# An antibody Fv against an Oceanithermus antitoxin-like protein

A proline ends the target chain, at the tip of a short tail that reaches between the antibody's heavy and light domains. The target is an antitoxin Xre/MbcA/ParS-like toxin-binding domain-containing protein from Oceanithermus, possibly just one domain of it.

Target: MLTPVKELRSKRGRYDTRRIADYLGIPLKQVAEATRVSRQLLYQHPDAPKAQARAAAIERIIADLQTLYGSPEAVRAWMKTPAPVFGDQTAWEMIRLEPQGLEAVEAYVENLKEGNP

Starting Fv: VH: EVQLQESGPSLVKPSQTLSLTCSVTGDSITSGSWSWIRKFPGNKLEYMGYISKSGYTFYHPSLKSRISITRDTSKNQYYLQLNSVTTEDTATYYCASGRRNVWGAGTTVTVSS VL: DIVLTQSPATLSVTPGDSVSLSCRASQSVGRLLHWYQQKSHESPRLLIKYASERLSGIPSRFSGSGSGTDFTLSINSVETEDFGMYFCQQSSLQPFTFGGGTKLEIK

Co-folded model of the target and the binder:
């Protein structure tokens, strides 16, 4: 298993979107949707500057979930399991498809990190 | 030391709006997430929702059509508004911080004619 | 919603007894399960977070264990100040939910 958060954050703050795709077990097309860039751009430039802000946010979510759940398998399942709080979409669908979905998932995970209430 | 204090009416009539204030001292309202929880007669707890440090809100699905949680950072307060109350909304209402593991003392609200 | 079922509903014990309180989740919550104590006329108090992490200031006679769906709060040698209600709560999936509680009372 790769530890993409550790490796992606080690140099100049650049994030490699192929590592997000590999970690989550999803097509690069979906990462392009999540980072709001074309698939062709990411094929040629996985660390494209235009993808960096959203890639960084996705990596923070993954890192936080790894801390909370303790295994990559649990993190992947969490990202891909429909939830009523997301209108029966998955967190990954929220990030990819909803205009404010990344922010909603970030806020949800921040609340998980604080424990409860 | 972080303290949370609920304030608002103790009696509300059916169909009215319940409005509560949580006043926070010892921490900034923008430093974490702030929650509303209620305890019904019979010791049943319900997590109503929260407002995140970025201002995003999450609500219990059964309350989503009639609940609102807001904040005023200049007053360091956050608020609960629950519309169209019924006697089933009679409960003790708590504000709480997960980050600080602190709850307010609670305020009992009775919904009655 | 994730349902948390606590058992027993009531435990009657003498100070000095050791007890275990059960919380079962209707689906896995991983380790995102927390335990609260609520004494009469007080607000809830967090004892254990993340199944087993005791908060600072909580006596060492309290411990938590479990993961997934089955969780236990153990109290070694119950003291008179321990009587009251105990609730489990999950933060794995919104809406966050509480168990129905276990009342710990003096025999």
């Amino acid at each position: 298993m790769l530890t993409p958060v550790k490796e992606l954050r080690s140099k100049r703050g650049r994030y490699d979107t192929r590592r997000i795709a590999d970690y989550l077990g999803i097509p690069l097309k979906q990462v392009a949707e999540a980072t709001r860039v074309s698939r062709q751009l990411l094929y040629q430039h996985p660390d494209a500057p235009k993808a960096q802000a959203r890639a960084a946010a996705i990596e923070r979510i993954i890192a936080d979930l790894q801390t909370l759940y303790g295994s990559p398998e649990a993190v992947r399942a969490w990202m891909k399991t429909p939830a009523p709080v997301f209108g029966d979409q998955t967190a990954w669908e929220m990030i990819r498809l909803e205009p404010q979905g990344l922010e909603a998932v970030e806020a949800y995970v921040e609340n998980l990190k604080e424990g409860n209430p | 030391e972080v303290q949370l204090q609920e304030s608002g009416p103790s009696l509300v009539k059916p169909s009215q709006t319940l409005s509560l204030t949580c006043s926070v001292t010892g921490d900034s309202i923008t430093s974490g997430s702030w929650s509303w929880i209620r305890k019904f007669p019979g010791n049943k707890l319900e997590y109503m929702g929260y407002i995140s440090k970025s201002g995003y809100t999450f609500y219990h699905p059964s309350l989503k059509s009639r609940i609102s949680i807001t904040r005023d950072t200049s007053k360091n307060q956050y608020y609960l508004q629950l519309n169209s109350v019924t006697t089933e909304d009679t409960a003790t209402y708590y504000c709480a911080s997960g980050r600080r593991n602190v709850w307010g003392a609670g305020t009992t609200v009775t919904v009655s004619s | 919603d994730i349902v948390l079922t606590q058992s027993p509903a009531t435990l009657s014990v003498t100070p000095g007894d050791s007890v275990s309180l059960s919380c079962r989740a209707s689906q896995s919550v991983g380790r995102l399960l927390h335990w609260y104590q609520q004494k009469s006329h007080e607000s809830p108090r967090l004892l254990i977070k993340y199944a087993s992490e005791r908060l600072s200031g909580i006596p060492s006679r309290f411990s938590g264990s479990g993961s997934g769906t089955d969780f236990t709060l153990s109290i070694n040698s119950v003291e008179t100040e321990d009587f009251g209600m105990y609730f489990c709560q999950q933060s794995s999936l919104q809406p966050f939910t509480f168990g129905g509680g276990t009342k710990l009372e003096i025999k």

All structures and binding effects here are computed, not measured, and may be mistaken. Numbering is sequential along each chain, not by an antibody scheme. Binder residues are labelled heavy or light, and all others belong to the target.

The tail finishes with Gly115, Asn116 and Pro117. Before it comes a helix presenting Ala104, Ala107, Tyr108, Asn111 and Leu112, with Val85, Leu68 and Tyr69 nearby. Each design is built on the best one so far, called the reference, and compared with it.

## The heavy loops, helix and tail

Design 1 pairs heavy p.Phe58Val with light p.His34Thr and seems to leave predicted binding unchanged. Heavy Phe58 covers Val85, Ala107 and Tyr108, whereas the smaller valine reaches only Val85. Light position 34 just grazes the tail either way. New packing of light Lys49 on Gly115 might offset the loss. The starting design remains the reference.

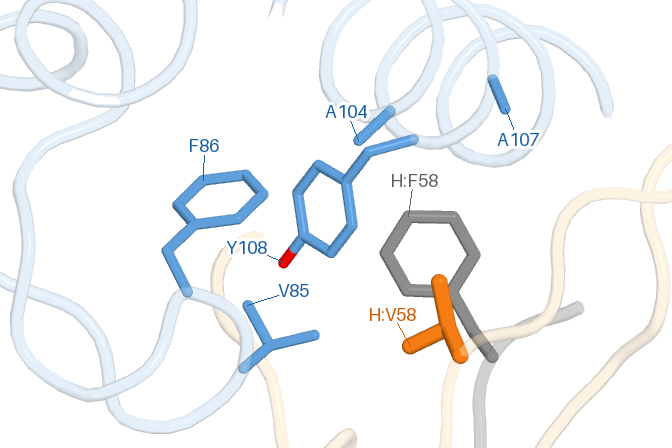
Heavy p.Phe58Val near target Val85, Ala107 and Tyr108, with the old side chain gray, the new one orange and target residues blue. Here and below, any dashes link polar atoms that lie close in one sampled model; the description keeps to bonds found in a majority of the models.

Design 2 combines heavy p.Ser33Thr and heavy p.Phe58Trp, which, per the model, probably lower affinity. Heavy Ser33 hydrogen-bonds to Glu114 in the reference, but the variant cannot be placed reliably on the target. Both substitutions add bulk, so crowding at either position is plausible.

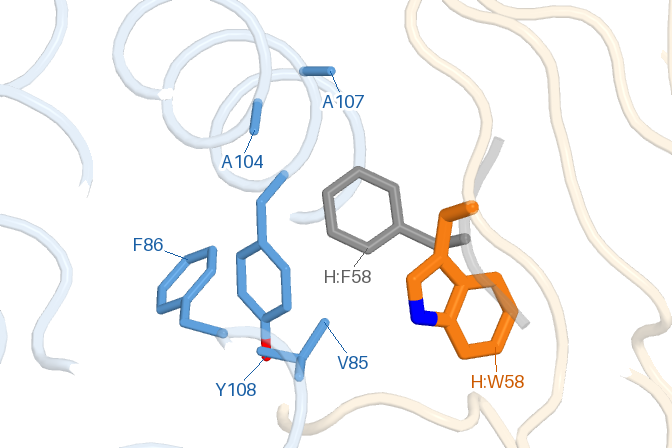
Heavy p.Phe58Trp near target Val85, Phe86 and Tyr108.

Assuming the binder acquires heavy p.Gly98Ser and heavy p.Arg99Pro, as in design 3, the complex is predicted to be less stable. Heavy Gly98 skims the tail and heavy Arg99 rests on Glu114. The new binding arrangement is uncertain, though losing a glycine and adding a proline could both restrict this short loop.

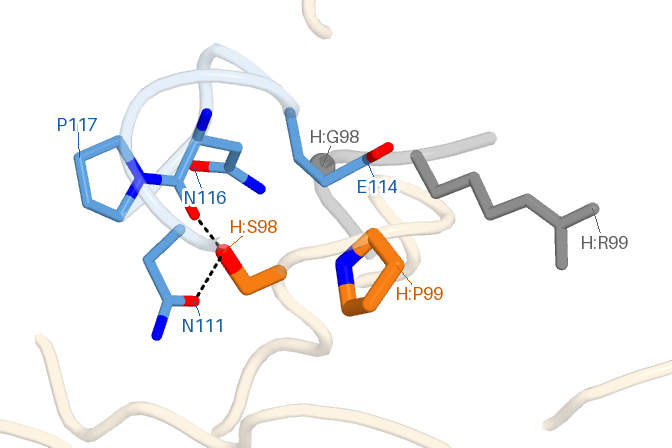
Heavy p.Gly98Ser and p.Arg99Pro near target Glu114, Asn116 and Pro117.

Design 4, heavy p.Ala96Met, seems to make no difference to predicted binding. The alanine lies against Pro117, while the methionine makes no lasting contact and the binder sits differently. A similar result in another orientation says little about the room around Pro117. The substitution is not kept.

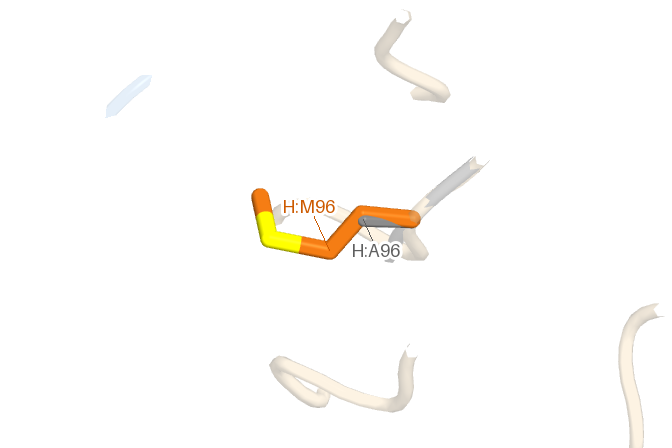
Heavy p.Ala96Met, with the old binder laid onto the new pose and no target residue close enough to draw.

## Light CDR3 beside the tail

Design 5 introduces light p.Ser91Tyr, which, per the model, probably boosts affinity greatly. The serine brushes Leu112 and Asn116, and the tyrosine only brushes Tyr69, Leu112 and Gly115. Its neighbours change more. Light His34 gains a hydrogen bond to the Gly115 backbone, and light Tyr50 moves its bonds from the backbone of Leu112, Lys113 and Gly115 to that of Thr67 and Leu68. The ring may therefore act by reseating the light chain. This becomes the reference.

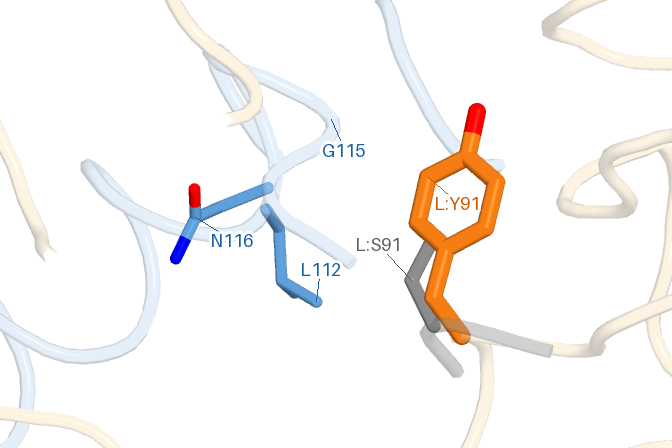
Light p.Ser91Tyr near target Leu112, Gly115 and Asn116.

## Heavy CDR2 along the helix

With heavy p.Tyr56Ala and light p.Tyr50Lys, design 6 is expected to form a much less stable complex. Heavy Tyr56 bonds to Gln100 and covers Glu103, Ala104 and Ala107, all beyond an alanine's reach. The lysine loses light Tyr50's two backbone bonds and hardly meets Leu68. Either loss could be responsible.

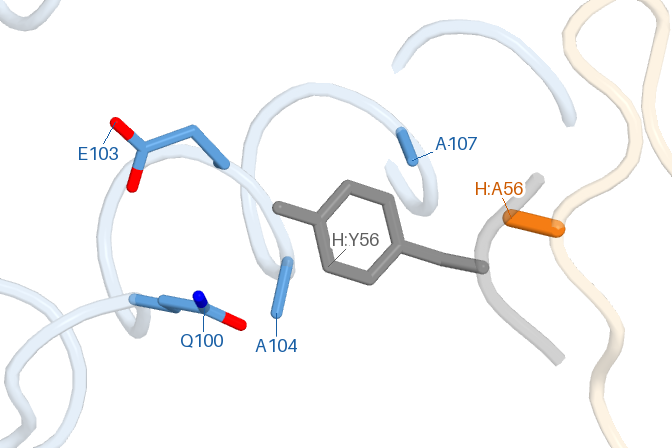
Heavy p.Tyr56Ala near target Gln100, Glu103, Ala104 and Ala107.

In design 7, heavy p.Tyr50Gln with light p.His34Leu seems to hurt predicted binding. The glutamine keeps the packing on Asn111 and adds a hydrogen bond to it. The leucine rests on Asn116, but its nonpolar side chain cannot replace the histidine's bond to Gly115. Heavy Lys53 also loses its salt bridge with Glu110. Hydrogen bonds gained here and elsewhere apparently do not compensate.

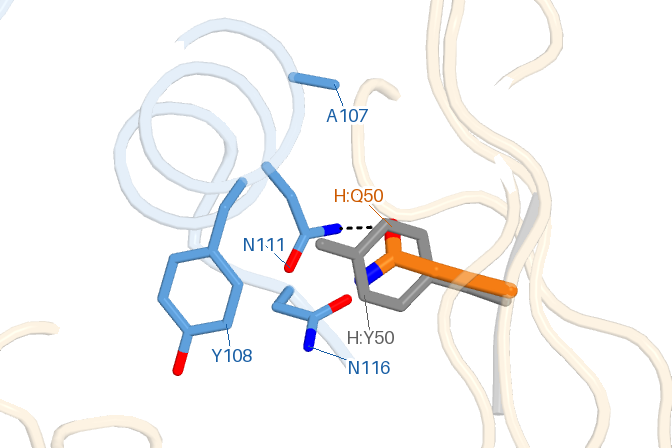
Heavy p.Tyr50Gln near target Ala107, Tyr108 and Asn111.

Design 8 carries heavy p.Ser52Asn, and the model suggests a sharp fall in affinity. The serine lightly meets Ala107, whereas the asparagine has no persistent contact. Nearby, heavy Tyr56 loses its hold on Gln100 and Glu103. A larger side chain may disturb how this loop lies on the helix.

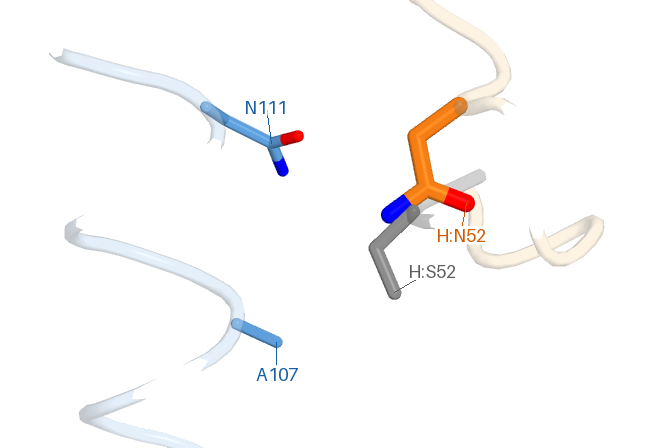
Heavy p.Ser52Asn near target Ala107 and Asn111.

Given heavy p.Ser33Leu and heavy p.Tyr56Ile, design 9 is predicted to form a far less stable complex. In the reference, heavy Ser33 bonds to Asn111 and, through its backbone, to Glu114. Leucine has no hydroxyl, and isoleucine lacks the flat face that heavy Tyr56 lays on the helix. With no dependable placement of the variant, these explanations are tentative.

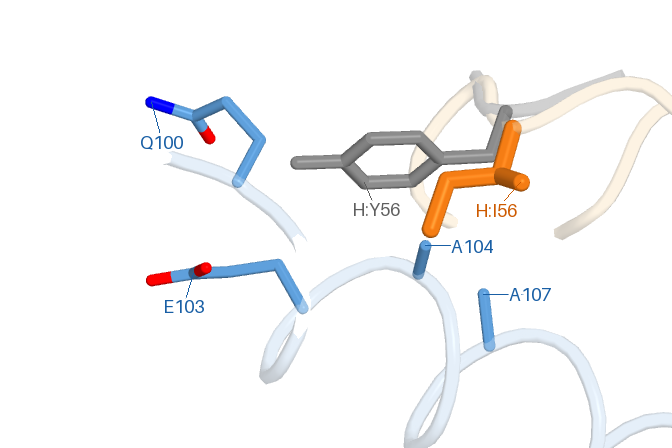
Heavy p.Tyr56Ile near target Gln100, Glu103, Ala104 and Ala107, with the variant laid onto the earlier design's pose.

## Around Ala107, Tyr108 and the chain end

Design 10 joins heavy p.Tyr50Phe to light p.Phe96Tyr, and this seems to help predicted binding. Without its hydroxyl, the heavy ring packs on Tyr108 as well as Asn111. The light ring keeps Leu112, adds Asn116 and gains hydrogen bonds to Tyr108 and Asn111. In effect, a hydroxyl moves to where it finds polar partners, although neither substitution is tested alone. Both enter the reference.

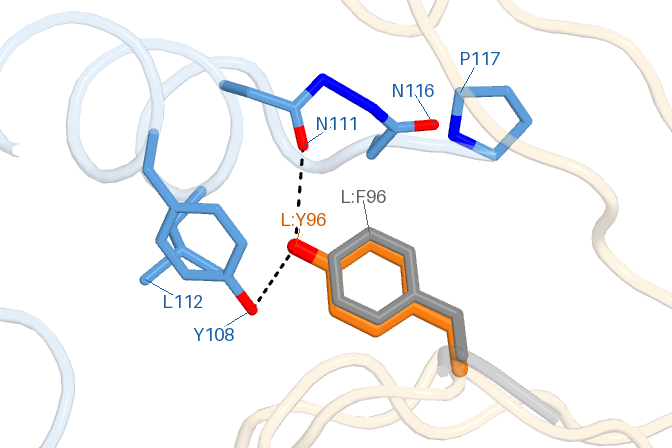
Light p.Phe96Tyr near target Tyr108, Asn111, Leu112 and Asn116.

For design 11, the model indicates that heavy p.Ser54Tyr with heavy p.Phe58Trp probably lowers affinity greatly. Heavy Ser54 sits at the edge of Ala107, and heavy Phe58 already covers Val85, Ala104, Ala107 and Tyr108. No convincing complex emerges, perhaps because the larger rings overfill this surface.

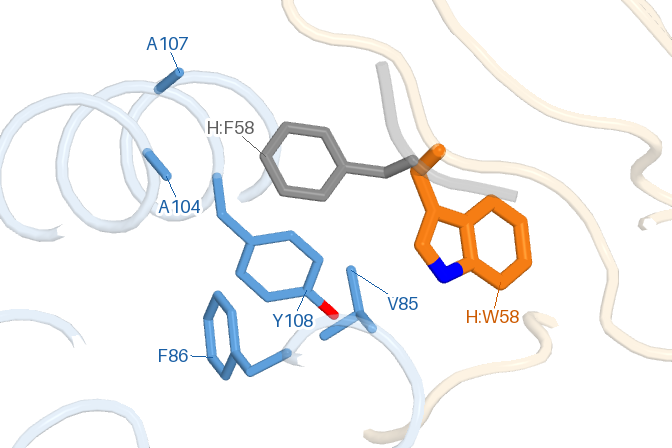
Heavy p.Phe58Trp near target Val85, Ala104, Ala107 and Tyr108.

If the binder takes heavy p.Ser97Ile, as in design 12, the complex is expected to be less stable. The serine only grazes Pro117, and the isoleucine makes no consistent contact. So small a contact change does not explain the result.

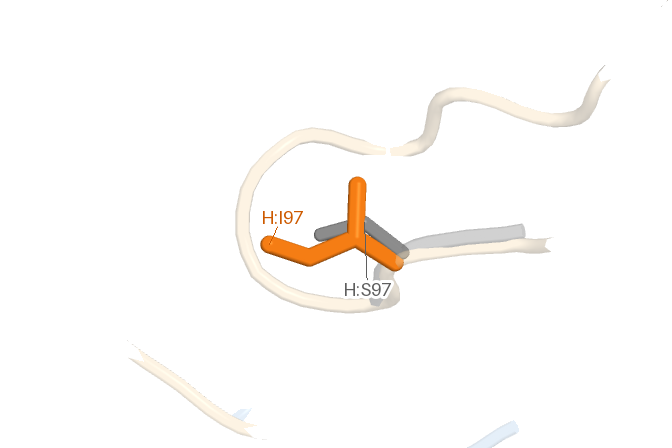
Heavy p.Ser97Ile, with no target residue close enough to draw.

Design 13, heavy p.Ser52Val, seems to weaken predicted binding. Both serine and valine pack on Ala107, so the contacts offer no clear cause. Since polar asparagine and nonpolar valine both fare worse than serine, size may be the constraint.

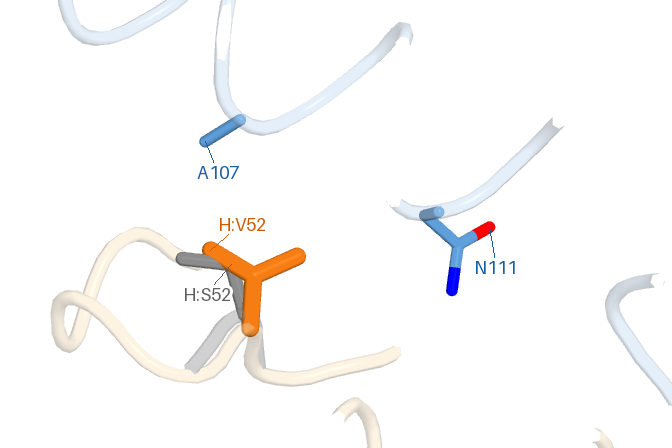
Heavy p.Ser52Val near target Ala107 and Asn111.

## Light CDR3 and heavy CDR2 across the site

Design 14 has light p.Ser92Asp, which, per the model, probably does not alter affinity. The serine bonds to Tyr69 through its backbone, and the aspartate also bonds to Tyr69. Light Leu32 loses Leu68 and light His34 loses a bond to Asn116, at no evident cost. The position appears to tolerate a charge, but the reference keeps serine.

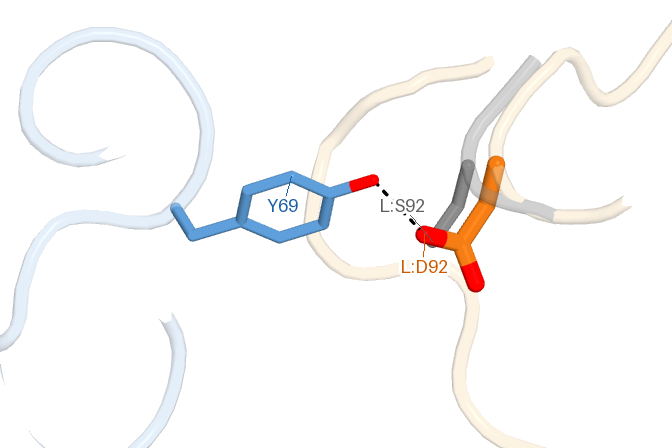
Light p.Ser92Asp near target Tyr69.

Once the binder has heavy p.Tyr56Phe and light p.Gln94Gly, in design 15, the complex is predicted to be more stable. The phenylalanine trades the bond to Gln100 for packing and still covers Glu103, Ala104 and Ala107, so the hydroxyl looks dispensable. The glycine gives up packing on Val85 and Tyr108 but bonds to Tyr108 through its backbone. Light Tyr91 gains Leu112 and light Leu93 gains Ala83, while light Tyr96 loses its bond to Tyr108. The pair shares the credit and enters the reference.

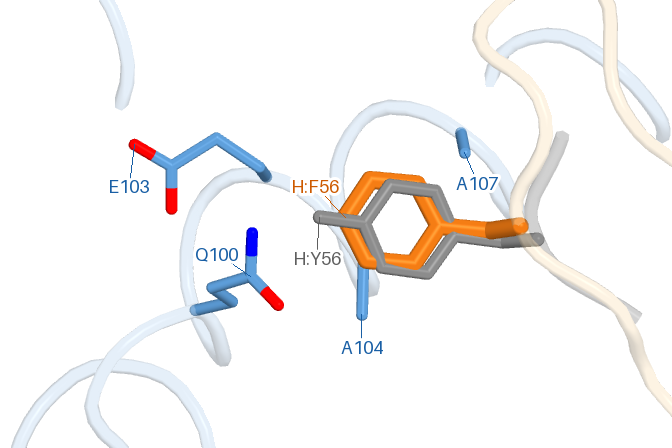
Heavy p.Tyr56Phe near target Gln100, Glu103, Ala104 and Ala107.

In design 16, heavy p.Phe58Trp with heavy p.Gly98Arg seems to hurt predicted binding badly. The tryptophan reaches Phe86 but leaves Ala107. The arginine bonds to Asn111, replacing the glycine's faint contacts along the tail. Heavy Ile37 and heavy Trp103 both lose Pro117, suggesting that the added bulk unseats the chain end.

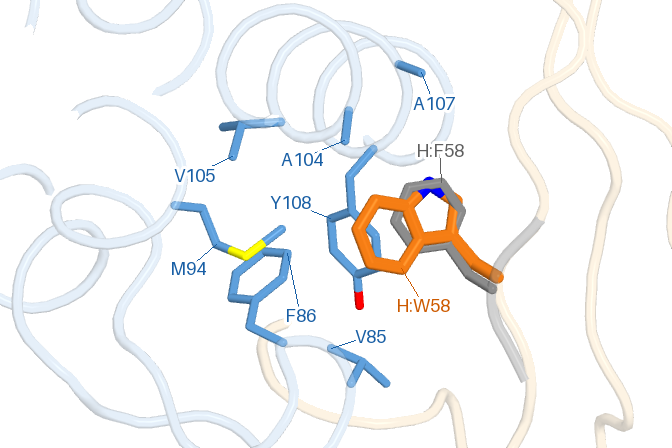
Heavy p.Phe58Trp near target Val85, Phe86, Ala107 and Tyr108.

Design 17 makes light p.Gly94Thr, and the model suggests that affinity stays about the same. Threonine packs on Val85 and Tyr108 in place of the glycine's backbone bond. Light Tyr96 regains its bond to Tyr108, while the light-chain contacts with Leu112 and Ala83 gained in design 15 lapse. These exchanges may cancel, so glycine appears not to be essential. It stays in the reference.

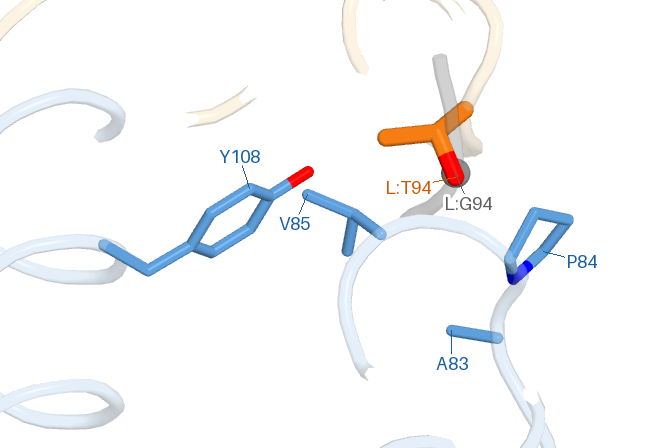
Light p.Gly94Thr near target Ala83, Pro84, Val85 and Tyr108.

## The whole interface

Design 15 is the best overall, with a confidently modelled interface and much better predicted binding than the start. It carries heavy p.Tyr50Phe and p.Tyr56Phe, and light p.Ser91Tyr, p.Gln94Gly and p.Phe96Tyr.

Final Fv: VH: EVQLQESGPSLVKPSQTLSLTCSVTGDSITSGSWSWIRKFPGNKLEYMGFISKSGFTFYHPSLKSRISITRDTSKNQYYLQLNSVTTEDTATYYCASGRRNVWGAGTTVTVSS VL: DIVLTQSPATLSVTPGDSVSLSCRASQSVGRLLHWYQQKSHESPRLLIKYASERLSGIPSRFSGSGSGTDFTLSINSVETEDFGMYFCQQYSLGPYTFGGGTKLEIK

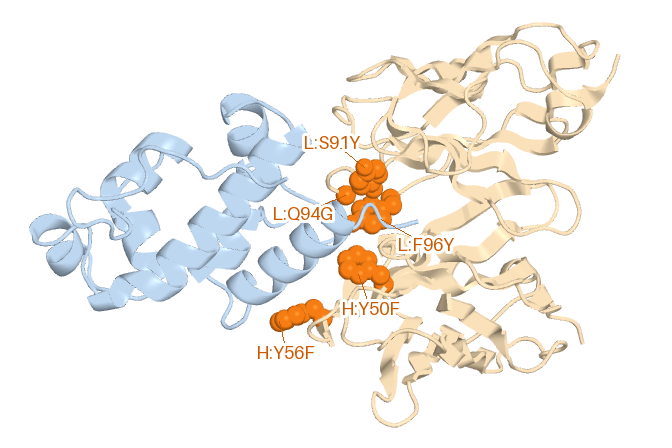
The final complex, with the target pale blue, the binder pale orange and side chains that differ from the start as orange spheres.

The predictions favor aromatic rings along the target's last helix. Phenylalanines at heavy 50, 56 and 58 cover the stretch from Gln100 to Asn111, while light Tyr96 packs on Tyr108 and Leu112 and bonds to Asn111. Light Tyr91, beside Leu112 and Gly115, is the only substitution shown to improve predicted binding alone.

They also favor hydrogen-bond partners for exposed target backbone: light Tyr50 for Thr67 and Leu68, light His34 for Gly115 and light Gln89 for Pro117. That terminal proline stays enclosed by heavy Ile37, Tyr47 and Trp103. Light 92 and 94 allow some variation.

The main thing to avoid is extra bulk at the small heavy-chain positions. Serine is preferred at heavy 52 and 97. Larger residues at heavy 33, 54 and 98, tryptophan at heavy 58 and loss of the ring at heavy 56 also accompany weaker predicted binding, though each is seen only alongside another substitution.